# Tuning a minibinder against an archaeal sulfite reductase

The target was a sulfite reductase from Archaea.

Target sequence: MVPVNTRIIDVFEETNDVKSFLLENNLDEDPLPGQFYEIYVRGAGEIPISIASWRDGLLFSVKRVGYVTERLHGMKKGDILGIRGPFGNGFPEHRRHTVLIAGGIGLPPARSYIEYWLSKGSRNMQLLYGARTPSDIVYRRILQEWSNYIDVHITVDKGDKEWKGNVGVVTTIFHRIKDRESDFIIIGPEIMMKFSVMELKKLGVSEDNIYLSMERKMKCGFGICGHCNIGRYYVCKDGPVFKYSLIKDIPEVFH

Starting binder: MIDQEELYPLKELYPKLEINKDMTKEEAKAVIKKAYDELDEEAKNDDSEQLHTLLAIMKQFLQ

Computed backbone of the complex, before any changes:
Amino acid sequence: MVPVNTRIIDVFEETNDVKSFLLENNLDEDPLPGQFYEIYVRGAGEIPISIASWRDGLLFSVKRVGYVTERLHGMKKGDILGIRGPFGNGFPEHRRHTVLIAGGIGLPPARSYIEYWLSKGSRNMQLLYGARTPSDIVYRRILQEWSNYIDVHITVDKGDKEWKGNVGVVTTIFHRIKDRESDFIIIGPEIMMKFSVMELKKLGVSEDNIYLSMERKMKCGFGICGHCNIGRYYVCKDGPVFKYSLIKDIPEVFH
Amino acid sequence: MIDQEELYPLKELYPKLEINKDMTKEEAKAVIKKAYDELDEEAKNDDSEQLHTLLAIMKQFLQ
């Protein structure tokens, strides 16, 4: 599959190290919540990025973490990059009360779920979101907007002088969970996801209701490199979203 | 004696942590504090989400 040349419509500064890129949509297929695209930056390489929104083009929120993302962060409105996708199985359908547990750059893919199901008329969701500091909170305006429709709770690992909200890792706000029979979708750093699963199990949440987005495992997109494996599963083909009960006994689930 | 269920989430997250069931709570916290300080020093030059998340979790166990 050859990347499609794609114009950057707009660039938004979200935090010191996160930018959002609104791209024209020159692809035939709309994504589902929880899918990702391969973004090609000429002269730098290709990276998998989860879709955040697709209302007026394809929106991606990208943390600066390495060479390709640093090059992407230097690009401007009107610049051309390549995209391939959408890829991945997406999040489970919204069939009951759903709790999204997002850490750090896990909020953009959670946005894709929230926006999609709000547009379908559902208000039956909670968001529990953790960031490192108040300045690392992504989508502040959008988070405030969502709080008019769904239950939103935010915590930071370390506060500052002006922060009046929760302080602690995301598991410290699990007492806000309204219904332990919900579906739980966890997106974030692997250690945060592992700890979240442990704490949900202490609360009596069924392993059949826990879904993990294994974004760190997204590599080549074709199942060739062997680095995206979780036991018998390929993240690029069978994931990146997995029901925990199906993968819990696989040794490499949490690295 | 240490309650295995109280501290073993941290052992699962960081297997190199040298705690065991024969330790007092104070002894286990001292080991956790030493590991925290070593990792915190590494974090000064490492912006890894995994490392910083681990540090935030360890801090909870030290309180």

Every structure and binding effect described here was computed rather than measured.

## 1. E49D+T53A

The first candidate, E49D+T53A, improved predicted binding over the starting design. Both changes shortened side chains in the binder's third helix. Like the glutamate before it, Asp49 formed salt bridges with the target's Lys63 and Arg132 and rested against Pro189. Ala53 kept threonine's contact with target Ile191 but no longer reached Met192, while binder Ile57 lost touch with target Val169.

A shorter, less flexible acid may hold the same charges at a lower entropic cost, though neither change was tested alone. This became the running best.

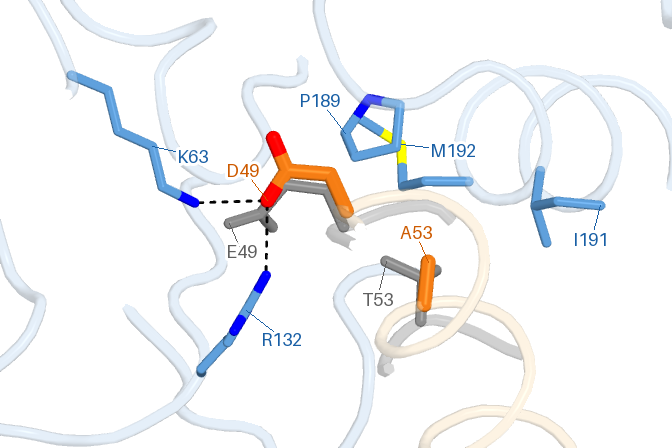
E49D+T53A with target Lys63, Arg132, Pro189, Ile191 and Met192, showing old side chains in gray, new ones in orange and target residues in blue. Dashes in these pictures mark polar contacts in a single prediction; the text counts only contacts that most of the models share.

## 2. Q4N+S48D+Q50N

Q4N+S48D+Q50N was predicted to be advantageous. In helix 3, Asn50 preserved glutamine's hydrogen bonds to the backbone of target Glu190 and Ile191, and still leaned on Ile191, while giving up packing against Pro189 and Glu190. In the binder's loops, position 4 had no lasting target contact and position 48 only grazed Arg132, before and after.

The shorter amide may fit that backbone more neatly, or Asp48 may benefit from the nearby positive charge. All three changes were carried forward.

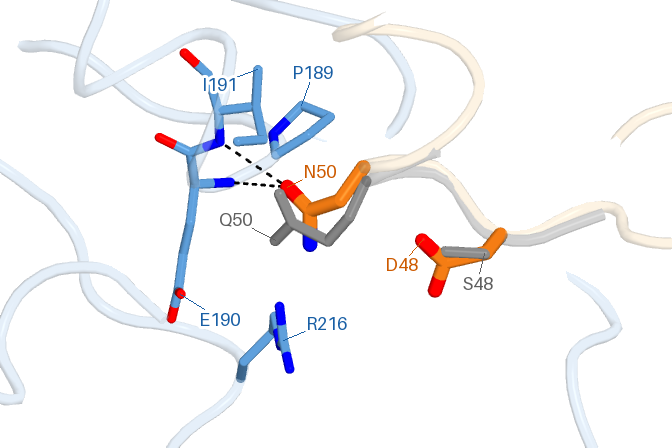
Q50N+S48D with target Pro189, Glu190, Ile191 and Arg216.

## 3. E12W+D47E+D49Y

With E12W+D47E+D49Y, predicted binding was sharply reduced. Tyr49 lay against target Lys63, Ile105 and Pro189 but could not replace aspartate's salt bridges. In the preceding loop, Glu47 still paired with target Arg132, yet lost Asp47's backbone hydrogen bond to it and its salt bridge to Lys63. Trp12, in helix 1, retained the contacts with target Lys194 and Met198 and added packing against Lys194.

Poorer charge pairing is a plausible cause. The running best stayed as it was.

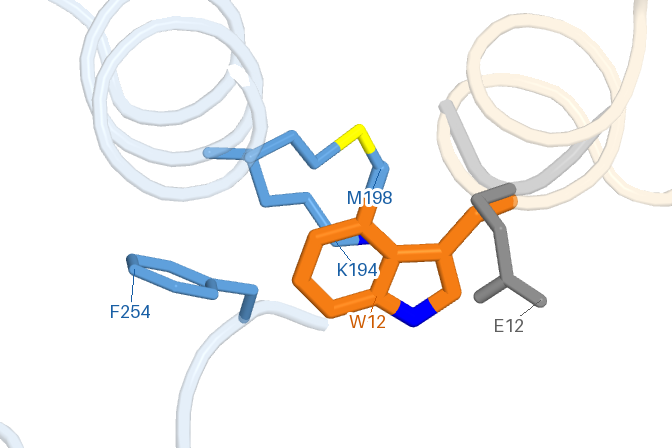
E12W with target Lys194, Met198 and Phe254.

## 4. L54A+Q60I+F61Y

The helix 3 changes L54A+Q60I+F61Y were predicted to weaken binding greatly and were dropped. Ile60 settled against target Val169 and Phe195, which glutamine had only brushed. Tyr61, however, largely lost the contact that Phe61 had made with Phe195, and binder Ala53 came away from target Ile191. Position 54 remained at the fringe of Ile191.

The added hydroxyl may have disturbed aromatic packing, or removing leucine may have loosened the binder's own core.

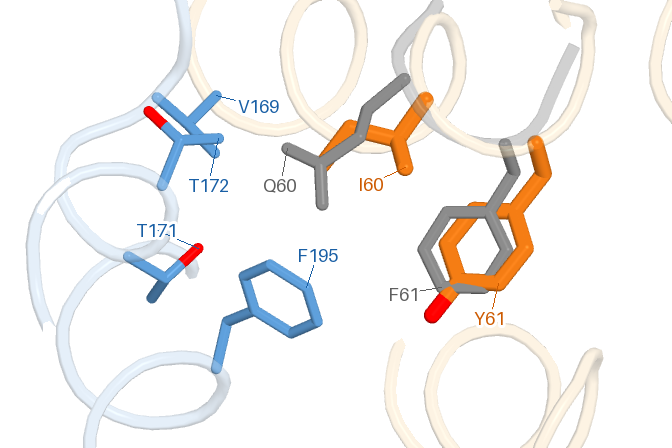
Q60I+F61Y with target Val169, Thr171, Thr172 and Phe195.

## 5. D49N+L54A+I57H

D49N+L54A+I57H was predicted to be highly damaging. Asn49 has nearly the shape of aspartate but no charge, and the salt bridges to target Lys63 and Arg132 became hydrogen bonds. His57 kept isoleucine's contact with target Phe195 and also reached Val169, while position 54 still hardly met Ile191. Helix 1 rearranged its contacts, with Glu12 leaving target Met198 and Leu13 leaving Lys194.

Neutralizing the acid probably hurt, but a polar histidine on a greasy surface or the missing leucine could also have contributed. None was kept.

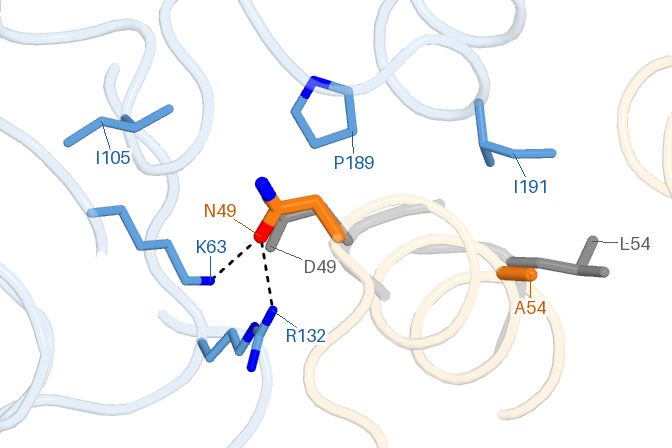
D49N+L54A with target Lys63, Arg132, Pro189 and Ile191.

## 6. D49M+H52R+L54W

Predicted binding fell steeply with D49M+H52R+L54W, leaving the running best in place. Met49 traded the salt bridges for packing against target Lys63 and Ile105. Arg52 touched target Arg132 as histidine had, but now set one positive charge beside another, and binder Asp47 lost its hold on that arginine.

Trp54 made fuller contact with target Ile191 than leucine had. That extra packing apparently could not offset the disrupted charge network.

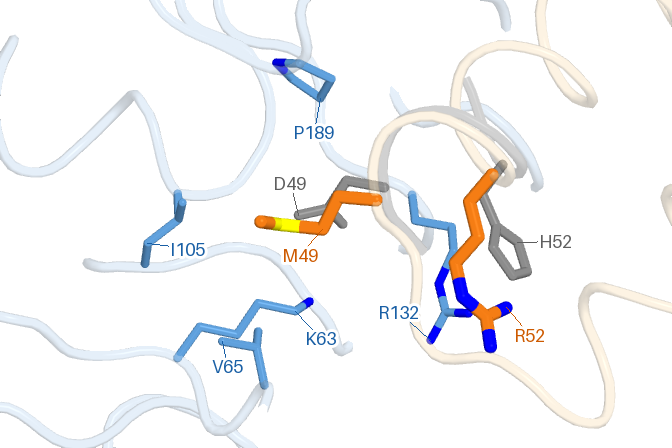
D49M+H52R with target Lys63, Ile105, Arg132 and Pro189.

## 7. E6D+P9K+F61H

The candidate E6D+P9K+F61H reduced predicted binding and was set aside. In helix 1, position 6 stayed clear of the target. Where Pro9 had only skimmed the surface, Lys9 met target Met198 and formed a salt bridge with Glu199, though close to the like-charged Lys202. Binder Glu5 and Glu12 gained salt bridges too.

Meanwhile His61, like tyrosine earlier, scarcely reached target Phe195. Exposed salt bridges compete with water and may be poor compensation for a hydrophobic contact.

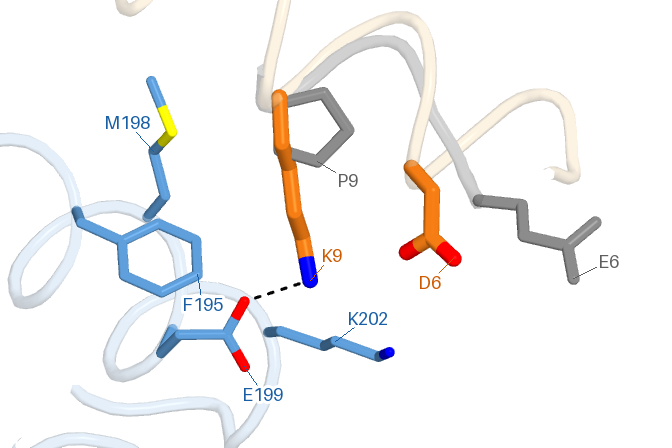
P9K+E6D with target Phe195, Met198, Glu199 and Lys202.

## 8. L7I+I32L+L55V

L7I+I32L+L55V was predicted to strengthen binding. These conservative changes, one in each helix, made no steady contact with the target before or after. Elsewhere, binder Ile57 regained target Val169, and Gln60 came to rest against target Thr172.

Repacking within the binder may have presented helix 3 more favorably, although direct contacts do not explain the gain. This candidate became the running best.

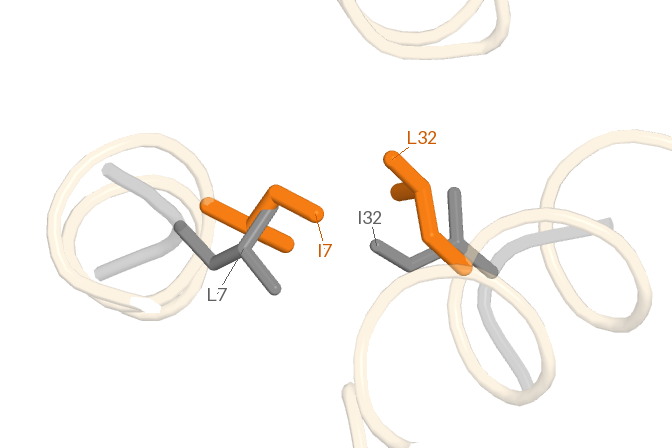
L7I+I32L, with no target residue near enough to be drawn.

## 9. N50D+K59A

Predicted binding was essentially unchanged by N50D+K59A. Asp50 maintained the hydrogen bonds to the backbone of target Glu190 and Ile191, added packing against Pro189 and Glu190, and formed a salt bridge with Arg216. It also brought a negative charge close to Glu190, so attraction and repulsion may have cancelled.

Position 59, in helix 3, did not engage the target as either residue. With no clear gain, the changes were not adopted.

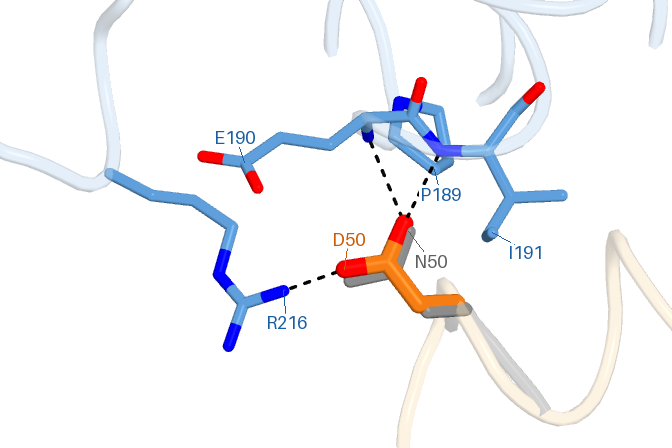
N50D with target Pro189, Glu190, Ile191 and Arg216.

## 10. D47K+A56K

D47K+A56K was predicted to be damaging. Lys47 kept the backbone hydrogen bond to target Arg132 and removed a like-charge encounter with Asp17, but forfeited the salt bridge to Arg132. In helix 3, Lys56 lay against target Asp157 as alanine had, without forming a salt bridge. Binder Ile57 and Gln60 lost their respective contacts with Val169 and Thr172.

The lost charge pair, or crowding by the longer residue at 56, could account for this. Both lysines were discarded.

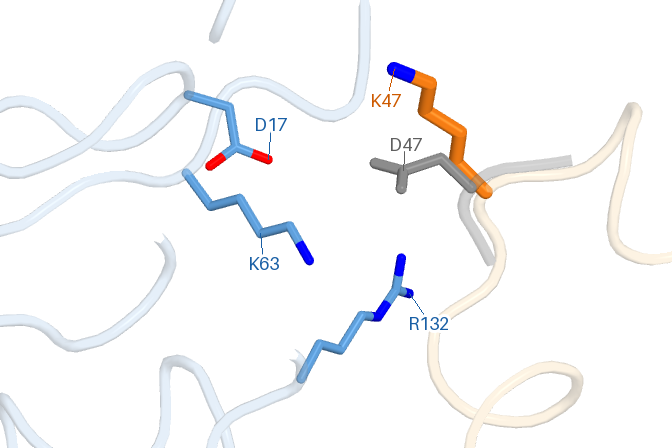
D47K with target Asp17, Lys63 and Arg132.

## 11. E12R+L13F+L54P

E12R+L13F+L54P greatly reduced predicted binding and was not kept. In the running best, Glu12 and Leu13 held helix 1 against target Lys194 and Met198, with Leu13 also covering Phe195, while Leu54 just grazed Ile191. The candidate could not be placed reliably on the target, so its contacts are unknown.

Proline lacks the backbone NH that a helix needs and may have distorted helix 3, but either helix 1 change could also be responsible.

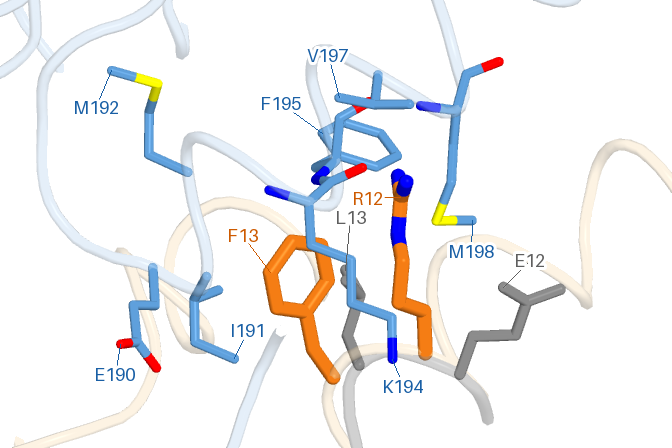
L13F+E12R laid onto the earlier design's pose, with target Ile191, Lys194, Phe195 and Met198.

## 12. H52E+I57K

The pair H52E+I57K was predicted to weaken binding severely. Glu52 added a salt bridge to histidine's contact with target Arg132, but binder Asp47 and Asp49 lost theirs to that residue, suggesting that the acids competed for one partner. Lys57 stayed against target Phe195 and hydrogen-bonded to Thr171, while losing isoleucine's contact with Val169.

Placing a charge on this hydrophobic patch may have carried its own cost. The running best stood.

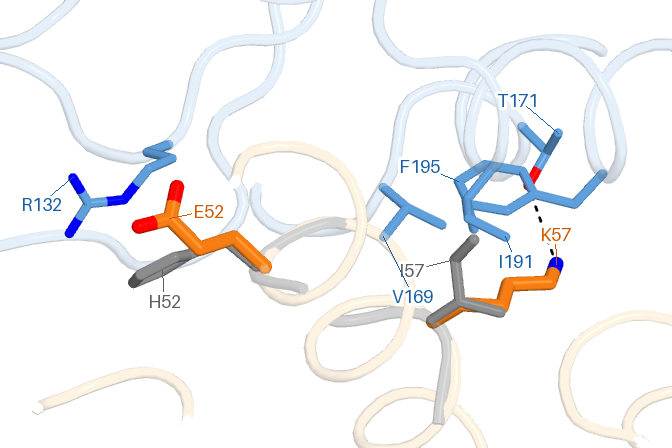
I57K+H52E with target Arg132, Val169, Thr171 and Phe195.

## 13. L13K+N50D+I57L

For L13K+N50D+I57L, predicted binding was much reduced. Lys13 abandoned leucine's site on target Lys194, Phe195 and Met198, instead pairing with Glu190, touching Ile191 and hydrogen-bonding to the Phe254 backbone. Binder Glu12 lost its contacts as well. Asp50 gained target Arg216 but let go of Ile191, whereas Leu57 added Ile191 to isoleucine's contacts.

Since N50D had been tolerated in candidate 9 and I57L was conservative, losing Leu13 is the likeliest cause. Nothing was carried forward.

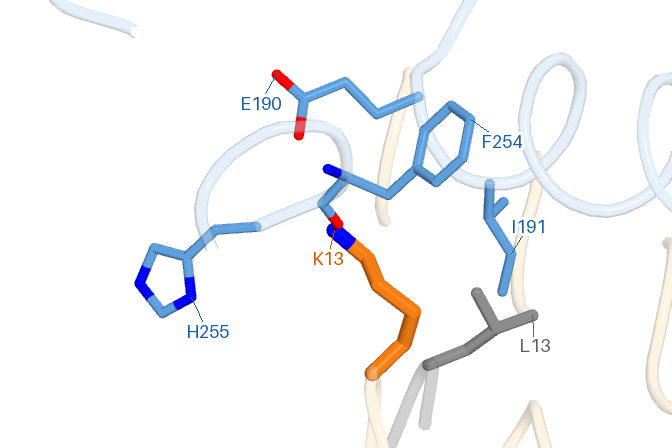
L13K with the old binder laid onto the new pose, beside target Glu190, Ile191, Phe254 and His255.

## 14. E12D+D49W+H52W

E12D+D49W+H52W was predicted to be very damaging and was rejected. Trp49 spread over target Lys63, Gly104 and Pro189 without aspartate's salt bridges. Trp52 remained against target Arg132, but binder Asp47 lost its bonds to that residue. The shorter Asp12 held the backbone hydrogen bond to target Lys194 and fell short of Met198.

As with tyrosine and methionine, bulk at position 49 seemed a poor substitute for charge.

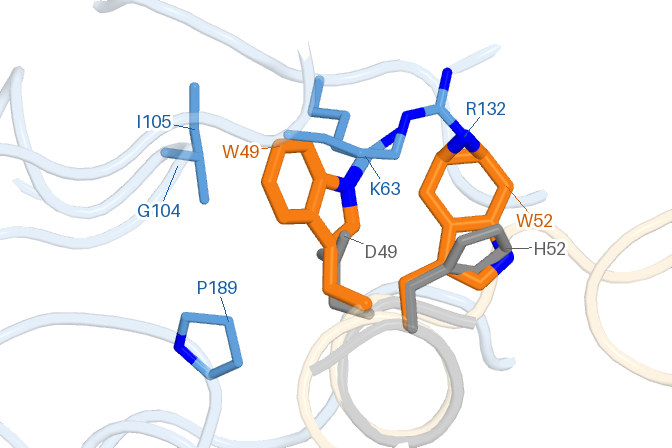
D49W+H52W with target Lys63, Gly104, Arg132 and Pro189.

## 15. L13R+N50D+Q60A

Combining L13R+N50D+Q60A strongly reduced predicted binding. Arg13 touched target Ile191 in place of leucine's partners, and binder Pro9 moved onto the vacated Lys194, Phe195 and Met198 as Glu12 disengaged. Asp50 again exchanged target Ile191 for Arg216. Ala60 lost glutamine's contacts with target Val169 and Thr172.

The resemblance to candidate 13 suggests that a positive charge at position 13 pushed helix 1 out of register. The running best was retained.

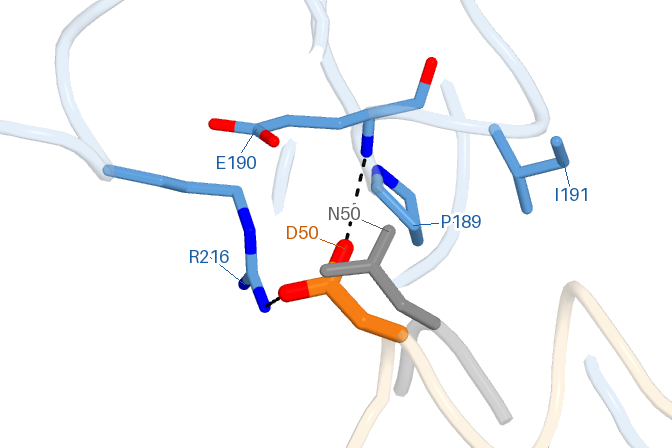
N50D with target Pro189, Glu190, Ile191 and Arg216.

## 16. L13R+H52Q+Q60A

L13R+H52Q+Q60A was predicted to weaken binding substantially and went no further. It replaced Leu13 at the target's Phe195 patch, His52 beside Arg132, and Gln60 against Val169 and Thr172.

No trustworthy bound arrangement emerged, so new contacts cannot explain the result. Still, L13R+Q60A had now fared badly with and without N50D, which casts suspicion on that shared pair.

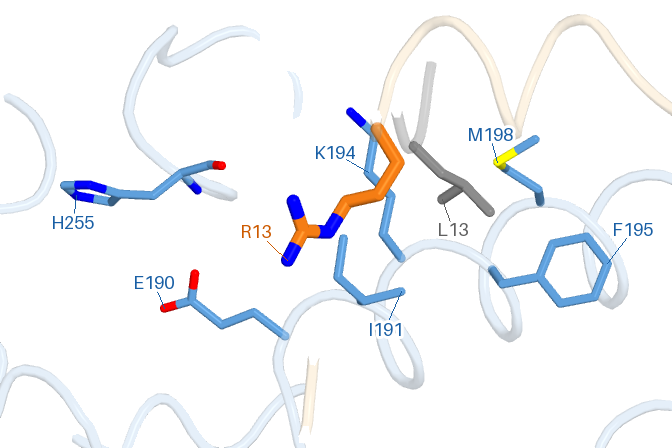
L13R laid onto the earlier design's pose, with target Ile191, Lys194, Phe195 and Met198.

## 17. L13W+H52D+I57L

With L13W+H52D+I57L, predicted binding was far below that of the running best. Trp13 kept target Lys194 but traded Phe195 and Met198 for Glu190 and Ile191, perhaps being too large for leucine's site. Asp52, like Glu52 before it, formed a salt bridge with target Arg132 while binder Asp47 and Asp49 lost theirs.

Leu57 added contact with target Ile191, and its helix 3 neighbors gained contacts too, evidently without making up the difference. The changes were dropped.

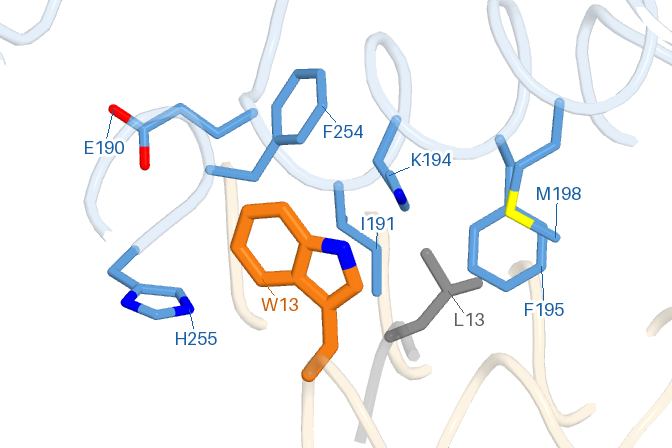
L13W with target Glu190, Ile191, Lys194, Phe195 and Met198.

## The final design

The best design overall was candidate 8, carrying Q4N+L7I+I32L+S48D+E49D+Q50N+T53A+L55V. Its predicted binding was greatly improved over the start, and its interface was modelled with confidence.

Final binder: MIDNEEIYPLKELYPKLEINKDMTKEEAKAVLKKAYDELDEEAKNDDDDNLHALVAIMKQFLQ

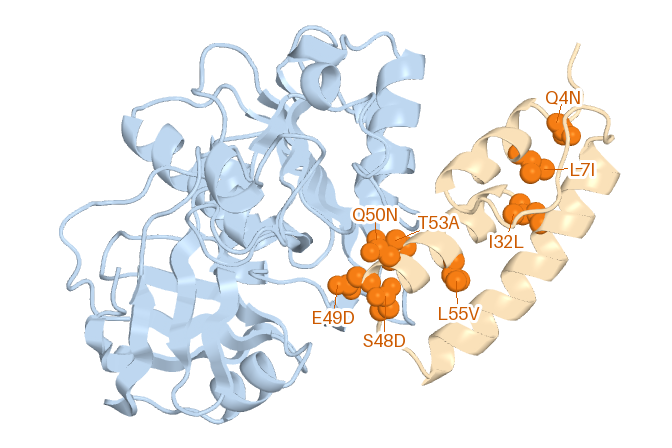
The final complex, with the target in pale blue, the binder in pale orange and side chains that differ from the start as orange spheres.

## What this target wants from a binder

Because changes came in groups, preferences at single positions remain inferences. At the target's Lys63 and Arg132, the predictions favored short acids at binder positions 47 and 49, with histidine at 52. Along the backbone of target Glu190 and Ile191, they favored a short hydrogen-bonding residue at 50, asparagine or about equally aspartate, with small alanines nearby at 53 and 56.

Around target Phe195, they favored hydrophobic side chains of the original size: binder Leu13, Ile57 and Phe61. Binder Glu12 flanked this patch at target Lys194 and Met198, and Gln60 at Val169 and Thr172.

The predictions argued against removing the negative charge at 47 or 49, putting either charge at 52, placing a basic or oversized residue at 13, making 57 or 61 more polar, or replacing Leu54. They favored modest changes that preserved the existing charge pairs and hydrophobic core of the interface over new contacts gained at their expense.